Antibody changes at the surface of a DUF371 protein

The surface this antibody Fv covers on the Ignisphaera DUF371 domain-containing protein is built mostly from strands, with some helix and loop, and mixes hydrophobic, polar and charged side chains. Every structure and effect described here is computed by a model, not measured.

Target sequence: MVIISKEYLEARGHPMIRALHTTTFEITKDSDIGPRGDCIIGVKLDRGVGELDEKFKNILRKDFSIVLIALYTEDNIGDIVIATGSSKLLLSDNRRIVVRKSSFIGPETLAIRANKAARDINREFIKRIQDTSIKIYIELYAIDLEDSINPRLNMLLKLM

Starting antibody: VH: QVQLVESGGGVVQPGRSLRLSCAASGFTSFLDEEHWVRQAPGKGLEWVAVIFKILDLIRYADSVRGRFTISRDNSKNTLFLQVTSLRAEDTAVYYCAKEVMRRGRLYQYWGQGTPVTVSS VL: DIQMTQSPSTLSASVGDRVTITCRASQSVYSELAWYQQKPGKAPKLLIYKASSLASGVPSRFSGSGSGTEFTLTISSLQPDDFATYYCQQQDYSYTFGQGTKVDIK

This is the structural model for those sequences.
Amino acid sequence: MVIISKEYLEARGHPMIRALHTTTFEITKDSDIGPRGDCIIGVKLDRGVGELDEKFKNILRKDFSIVLIALYTEDNIGDIVIATGSSKLLLSDNRRIVVRKSSFIGPETLAIRANKAARDINREFIKRIQDTSIKIYIELYAIDLEDSINPRLNMLLKLM
Amino acid sequence: QVQLVESGGGVVQPGRSLRLSCAASGFTSFLDEEHWVRQAPGKGLEWVAVIFKILDLIRYADSVRGRFTISRDNSKNTLFLQVTSLRAEDTAVYYCAKEVMRRGRLYQYWGQGTPVTVSS
Amino acid sequence: DIQMTQSPSTLSASVGDRVTITCRASQSVYSELAWYQQKPGKAPKLLIYKASSLASGVPSRFSGSGSGTEFTLTISSLQPDDFATYYCQQQDYSYTFGQGTKVDIK
Repeated sequence: MVIISKEYLEARGHPMIRALHTTTFEITKDSDIGPRGDCIIGVKLDRGVGELDEKFKNILRKDFSIVLIALYTEDNIGDIVIATGSSKLLLSDNRRIVVRKSSFIGPETLAIRANKAARDINREFIKRIQDTSIKIYIELYAIDLEDSINPRLNMLLKLM
Repeated sequence: QVQLVESGGGVVQPGRSLRLSCAASGFTSFLDEEHWVRQAPGKGLEWVAVIFKILDLIRYADSVRGRFTISRDNSKNTLFLQVTSLRAEDTAVYYCAKEVMRRGRLYQYWGQGTPVTVSS
Repeated sequence: DIQMTQSPSTLSASVGDRVTITCRASQSVYSELAWYQQKPGKAPKLLIYKASSLASGVPSRFSGSGSGTEFTLTISSLQPDDFATYYCQQQDYSYTFGQGTKVDIK
């Protein structure tokens, strides 16, 4: 039916995480967050978007692809974000992963037309990760939808 | 912890059907995937089917496509395999397996298997 | 479906030996490969996923390598608990297993 690739990543929390940005969220290898880092929801990321597996990146470079992004803590507090791939994705930045509600693409952009930006992420999760000792577990599922006529996939795409 | 218990195997004649069940208990996550894997007597492992929790996406091995149906009942946390048009080569122990990510580590859980024998 | 070929089919080894098992895919499976251990009468146990990532609770003497069509499982110093049958499985599309490699006591 469809092609799926999975990625597993880790990051850490930080006391300065606010997650108030209305159009993006970002996870970064940087260890600190400045006062203007409203999109950052994780630090000390283990791999940036350019370091993801080639099968995973090939799926997201298709115009009819999606990514599911599961974010959670060790005690299973978390959220799920859904976003769209694009044939224009660069997937080349080695320090960050950025997800956007818009269709703007930079080297760090994992996916576009997301259903959630930083402010939309579960606030219990955001409160939980405001501590450098907290691990953030990141599961990414890239799904190729080309030639799919599955009614559930059509409904999911409309909700995006 | 996750525990898996298969049931529904038995001895059947060729061309008949069985419904295998896999009752699960314990931890679940948002993006679980569940498999059926079989092993004929004295032979290696053969993957049969998978269902992904995301969108109930399903795939089958070529050897069973069109004859077997994987499904689940989320309210009972139970995985099923409807096996139809059974052939002698379908004789095997059938395992269910579940894959979860927990605390940043990948875990797989397996049942003990349920035997299916197809003979006339 | 993608065909997976393991070699050798059987091998004899002593405790302390370095053991290497190879697995070849009929087409590229990228890094979507897992290794399993199975003992008689037991369900399989996951050792390695994504070609080289160690599964939870697996001793560090197990390692995996490779990408594309050729993959290797290595046991750096064989222990008594390691006498078993080992399977590779591609996870790129149809989750096909190899035929298995039985590791026996010499």

Numbering runs sequentially along each chain, not by an antibody scheme. Each design is built on and compared with the baseline, the best design so far.

What happens when the starting antibody takes heavy-chain Ile54Pro and light-chain Glu32Asp?

Result: The design comes out far ahead in the prediction and becomes the baseline. Light-chain Glu32 lies against target Lys55 but near the like charge of target Asp53. The shorter Asp forms a salt bridge with that lysine and probably eases the repulsion. Heavy-chain Pro54 only grazes target Leu68, where Ile rests against it. The charge pairing is the clearer explanation, but neither change is tested alone.

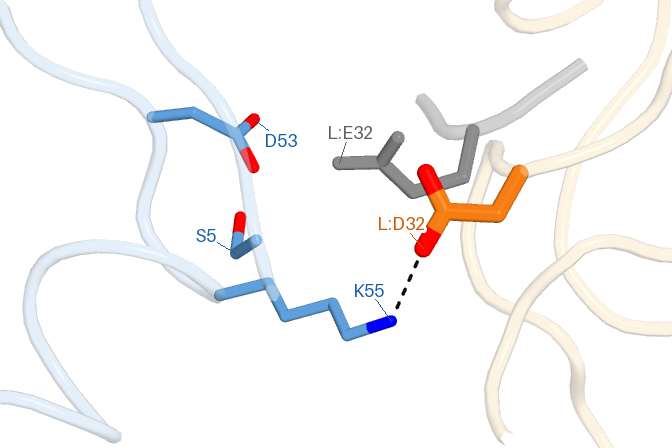
Light-chain Glu32Asp, with the old side chain in gray, the new one in orange, and target Ser5, Asp53 and Lys55 in blue. Here and below, any dashes link polar atoms that lie close in one sampled model; some don't hold up in repeat predictions, and the text doesn't count them.

How do heavy-chain Glu33Phe and Leu55Arg fare together?

Result: They are predicted to weaken binding greatly, and the baseline stays. Heavy-chain Phe33 contacts target Ile4, Lys6 and Tyr141 but gives up the glutamate's salt bridge to Lys6. Heavy-chain Leu55 lies against target Leu68 and Leu156, whereas Arg finds no stable partner. Either loss could be responsible.

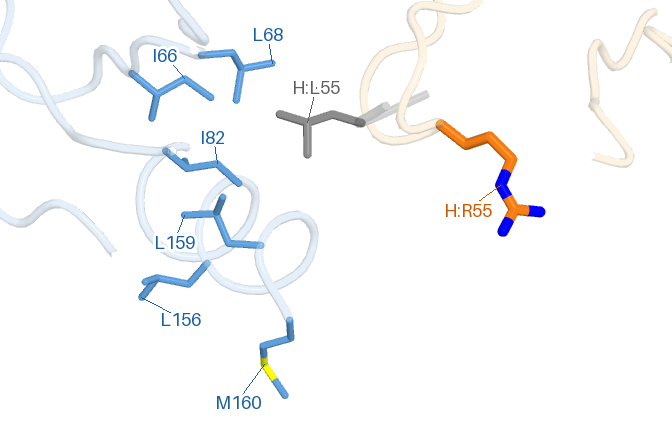
Heavy-chain Leu55Arg, with target Ile66, Leu68 and Leu156.

What does heavy-chain Leu31Phe do in CDR-H1?

Result: The design is more likely to bind, by the model, and the change is kept. Like Leu, Phe meets target Leu68, Ala70 and Tyr141, though it loses Glu139. Its broad ring plausibly suits this hydrophobic strand surface. Shifts elsewhere may also matter: heavy-chain Arg103 gains hydrogen bonds to target Tyr72 and Glu74, while heavy-chain Phe30 loses some contact.

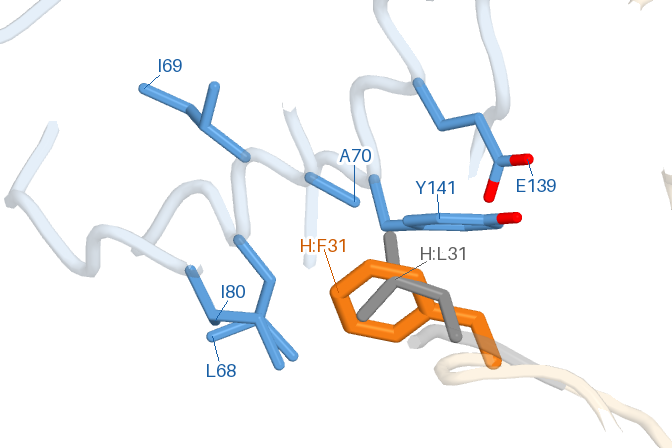
Heavy-chain Leu31Phe, with target Leu68, Ala70, Glu139 and Tyr141.

What follows from heavy-chain Glu33Asp in the same loop?

Result: It comes out behind in the prediction, so Glu stays. Both acids form a salt bridge with target Lys6, so the contacts do not explain the difference. Asp, one carbon shorter, may reach the lysine with poorer geometry.

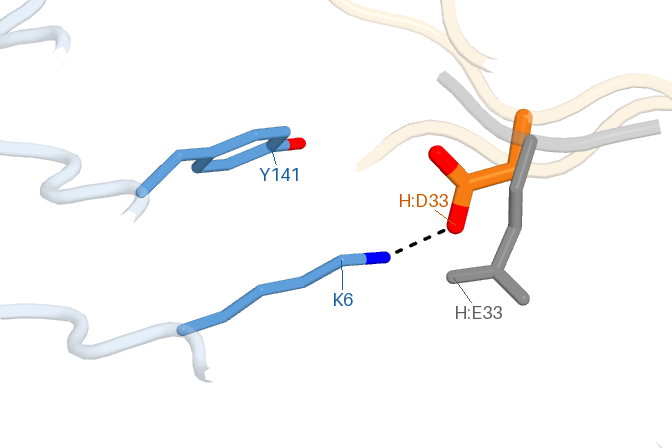
Heavy-chain Glu33Asp, with target Lys6 and Tyr141.

How does heavy-chain Phe52Trp with light-chain Asp92Ser compare?

Result: The pair is predicted to strengthen binding and joins the baseline. In CDR-H2, heavy-chain Trp52 covers target Ile4 as Phe does, but with a larger ring. In CDR-L3, light-chain Ser92 keeps the backbone hydrogen bond to target Lys55 and replaces the salt bridge with a hydrogen bond. That salt bridge appears dispensable here, although the gain cannot be assigned to either change.

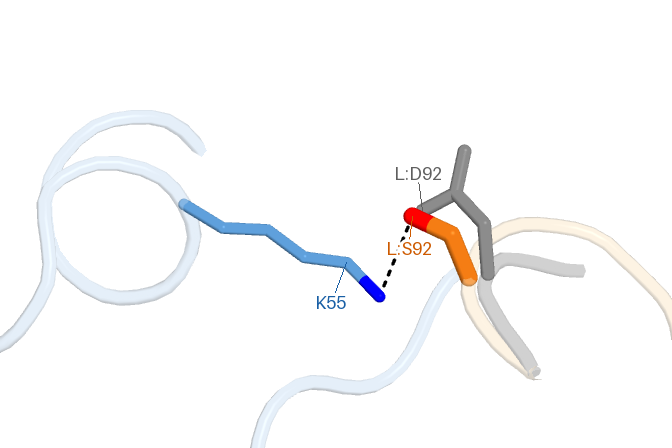
Light-chain Asp92Ser, with target Lys55.

What is the effect of light-chain Tyr30Gln in CDR-L1?

Result: By the model, this design is less likely to bind, and it is set aside. Tyr lies against target Lys55, while Gln hardly reaches it. Lysine has a long hydrocarbon stem, which an aromatic ring probably covers better than a flexible amide side chain.

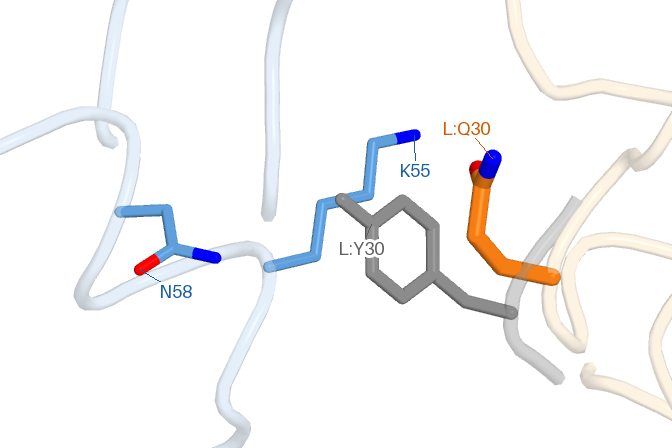
Light-chain Tyr30Gln, with target Lys55 and Asn58.

What about heavy-chain Phe31Pro and Leu57Ile?

Result: The design falls far behind in the prediction, and neither change is kept. Heavy-chain Phe31 contacts target Ile4 and Tyr141 in this baseline, whereas Pro makes no lasting contact and may also reshape the loop. Heavy-chain Ile57 retains leucine's contacts with target Val2 and Ile143. The lost ring is the likelier cause, though it is not isolated.

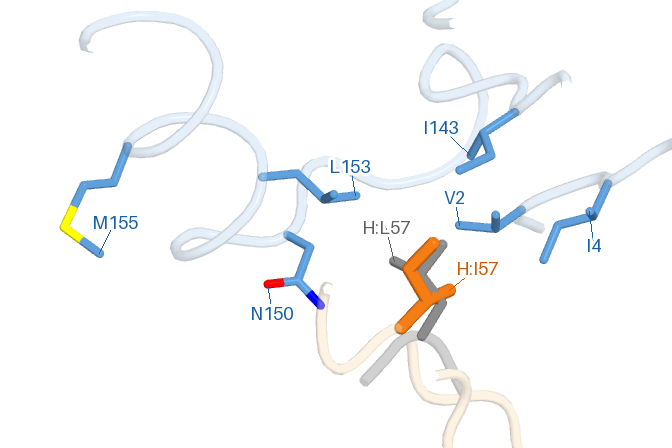
Heavy-chain Leu57Ile, with target Val2, Ile4 and Ile143.

How does heavy-chain Glu33Asp fare on the present baseline?

Result: It is again predicted to weaken binding, and Glu remains. The salt bridge to target Lys6 persists, but nearby contacts rearrange, with heavy-chain Phe31 moving from target Ile4 toward Leu68, Ala70 and Glu139. The same outcome on different baselines suggests that length matters as well as charge.

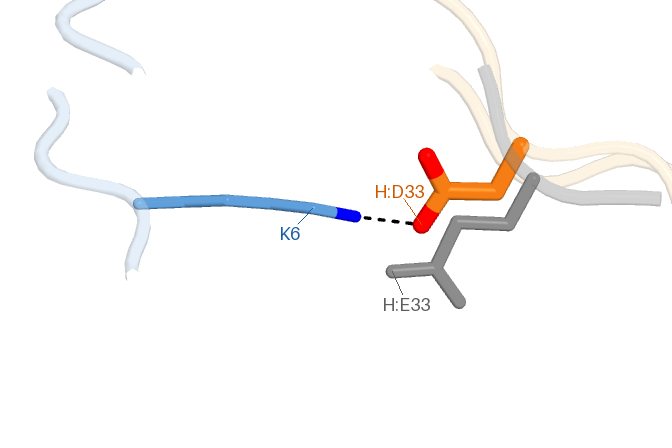
Heavy-chain Glu33Asp, with target Lys6.

What does heavy-chain Phe30Glu do in CDR-H1?

Result: It comes out behind in the prediction and is dropped. Phe rests on target Leu68 and Ile80, while Glu only brushes Ile80. A carboxylate is costly to strip of water and probably suits this nonpolar patch poorly.

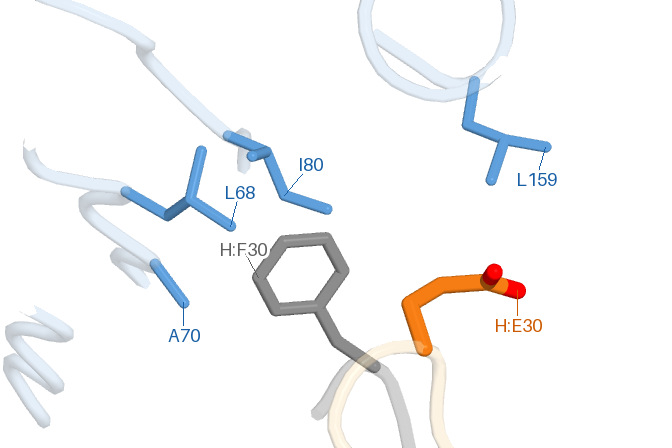
Heavy-chain Phe30Glu, with target Leu68, Ala70 and Ile80.

What happens with heavy-chain Pro54Ile and light-chain Tyr93Asp?

Result: The design is far less likely to bind, by the model, so the baseline holds. At heavy-chain position 54, both Pro and Ile now contact target Leu68. Light-chain Tyr93 sits against target Ile3, whereas Asp merely skims target Met1. Losing that aromatic contact may be the cause, but removing proline could also loosen CDR-H2.

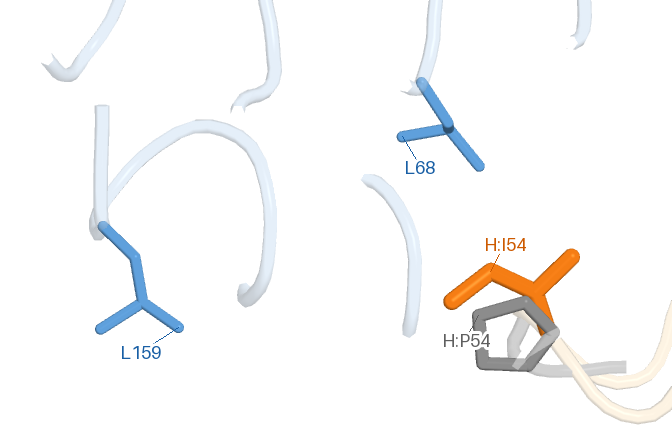
Heavy-chain Pro54Ile, with target Leu68 and Leu159.

How do heavy-chain Phe30Glu and Trp52Phe fare together?

Result: They are predicted to weaken binding and are not carried forward. Heavy-chain Glu30 keeps contact with target Ile80 but loses Leu68, while either ring at heavy-chain position 52 meets target Ile4. Since Phe30Glu is unfavorable alone, this design says little about Trp versus Phe.

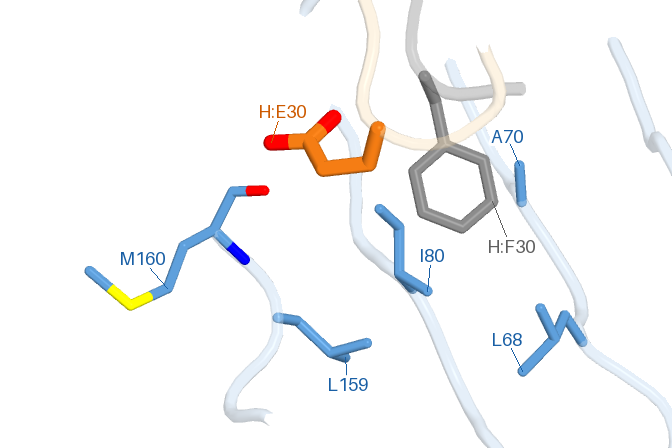
Heavy-chain Phe30Glu, with target Leu68, Ala70 and Ile80.

What follows from heavy-chain Leu55Arg and Met101Phe?

Result: The pair comes out far behind in the prediction and is discarded. Heavy-chain Leu55 lightly touches target Ile66 and Ile143, while Arg settles on nothing. In CDR-H3, heavy-chain Phe101 keeps methionine's contact with target Tyr8 and adds Glu139. Both designs containing Leu55Arg fare very poorly, suggesting that its charge is unwelcome beside this hydrophobic surface, but each carries another change.

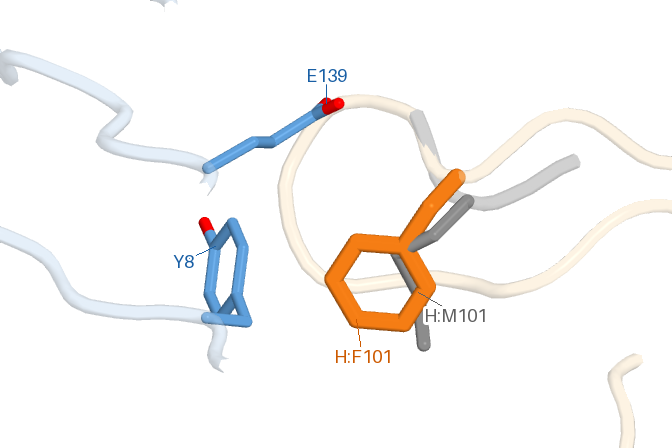
Heavy-chain Met101Phe, with target Tyr8 and Glu139.

What is the effect of heavy-chain Trp52Met?

Result: The model makes this design less likely to bind, so Trp stays. Met still contacts target Ile4, but heavy-chain Phe30, Phe31 and Leu57 lose target Leu68, Ile4 and Val2, respectively, with Phe31 finding other partners. The rigid ring may support the surrounding packing better than a flexible chain.

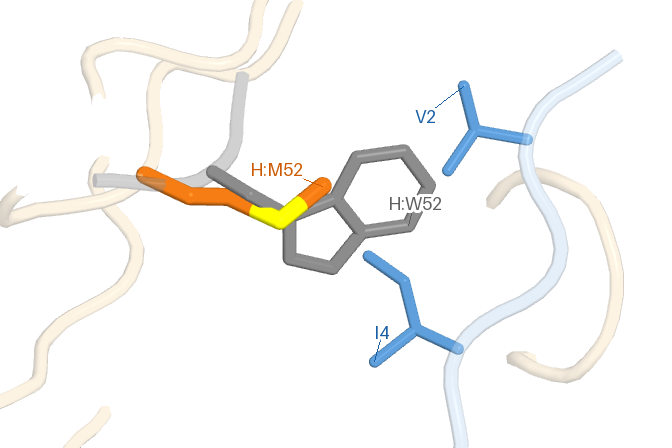
Heavy-chain Trp52Met, with target Val2 and Ile4.

How does light-chain Tyr30Asp compare?

Result: It is predicted to weaken binding, and Tyr is retained. Despite its opposite charge, Asp makes only glancing contact with target Lys55 and forms no salt bridge. As with Gln, losing the ring against the lysine seems the likely cost.

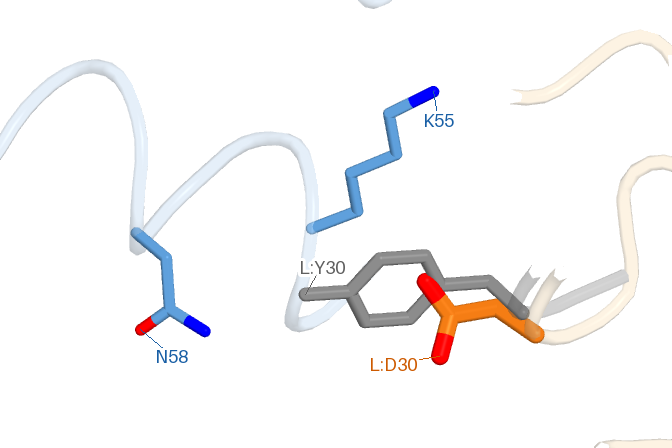
Light-chain Tyr30Asp, with target Lys55 and Asn58.

The best design overall carries heavy-chain Leu31Phe, Phe52Trp and Ile54Pro with light-chain Glu32Asp and Asp92Ser. It comes out far ahead of the start in the prediction, and its interface is modelled with confidence.

Final antibody: VH: QVQLVESGGGVVQPGRSLRLSCAASGFTSFFDEEHWVRQAPGKGLEWVAVIWKPLDLIRYADSVRGRFTISRDNSKNTLFLQVTSLRAEDTAVYYCAKEVMRRGRLYQYWGQGTPVTVSS VL: DIQMTQSPSTLSASVGDRVTITCRASQSVYSDLAWYQQKPGKAPKLLIYKASSLASGVPSRFSGSGSGTEFTLTISSLQPDDFATYYCQQQSYSYTFGQGTKVDIK

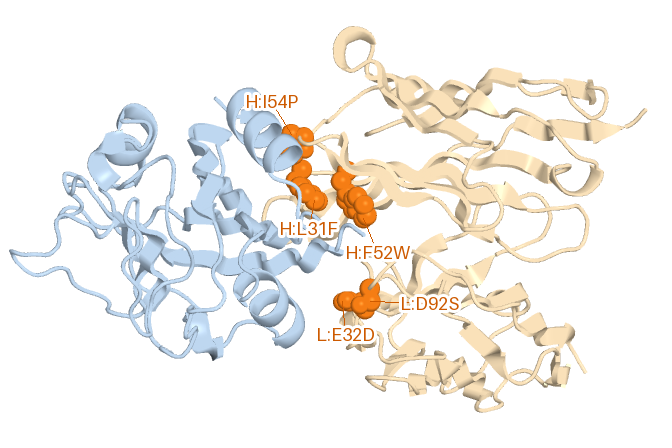
The whole final complex, with the target in pale blue, the antibody in pale orange, and side chains that differ from the start as orange spheres.

Against this target, the predictions favor aromatic side chains over the hydrophobic strands: heavy-chain Phe30 on target Leu68 and Ile80, heavy-chain Phe31 on target Ile4 and Tyr141, and heavy-chain Trp52 on target Ile4. Heavy-chain Pro54 and Leu57 and light-chain Tyr93 extend this packing, and heavy-chain Arg59 and Arg103 add hydrogen bonds, though their separate contributions are untested.

The predictions also favor well-fitted partners for the target's lysines. Target Lys6 pairs with heavy-chain Glu33 and Glu99. Target Lys55 takes a ring from light-chain Tyr30, a short acid from light-chain Asp32 and hydrogen bonds from light-chain Ser92. They disfavor shortening heavy-chain Glu33 and replacing the contacting rings with polar or flexible side chains. On the less direct evidence of paired changes, they also argue against heavy-chain Pro31, Phe33 and Arg55 and light-chain Asp93.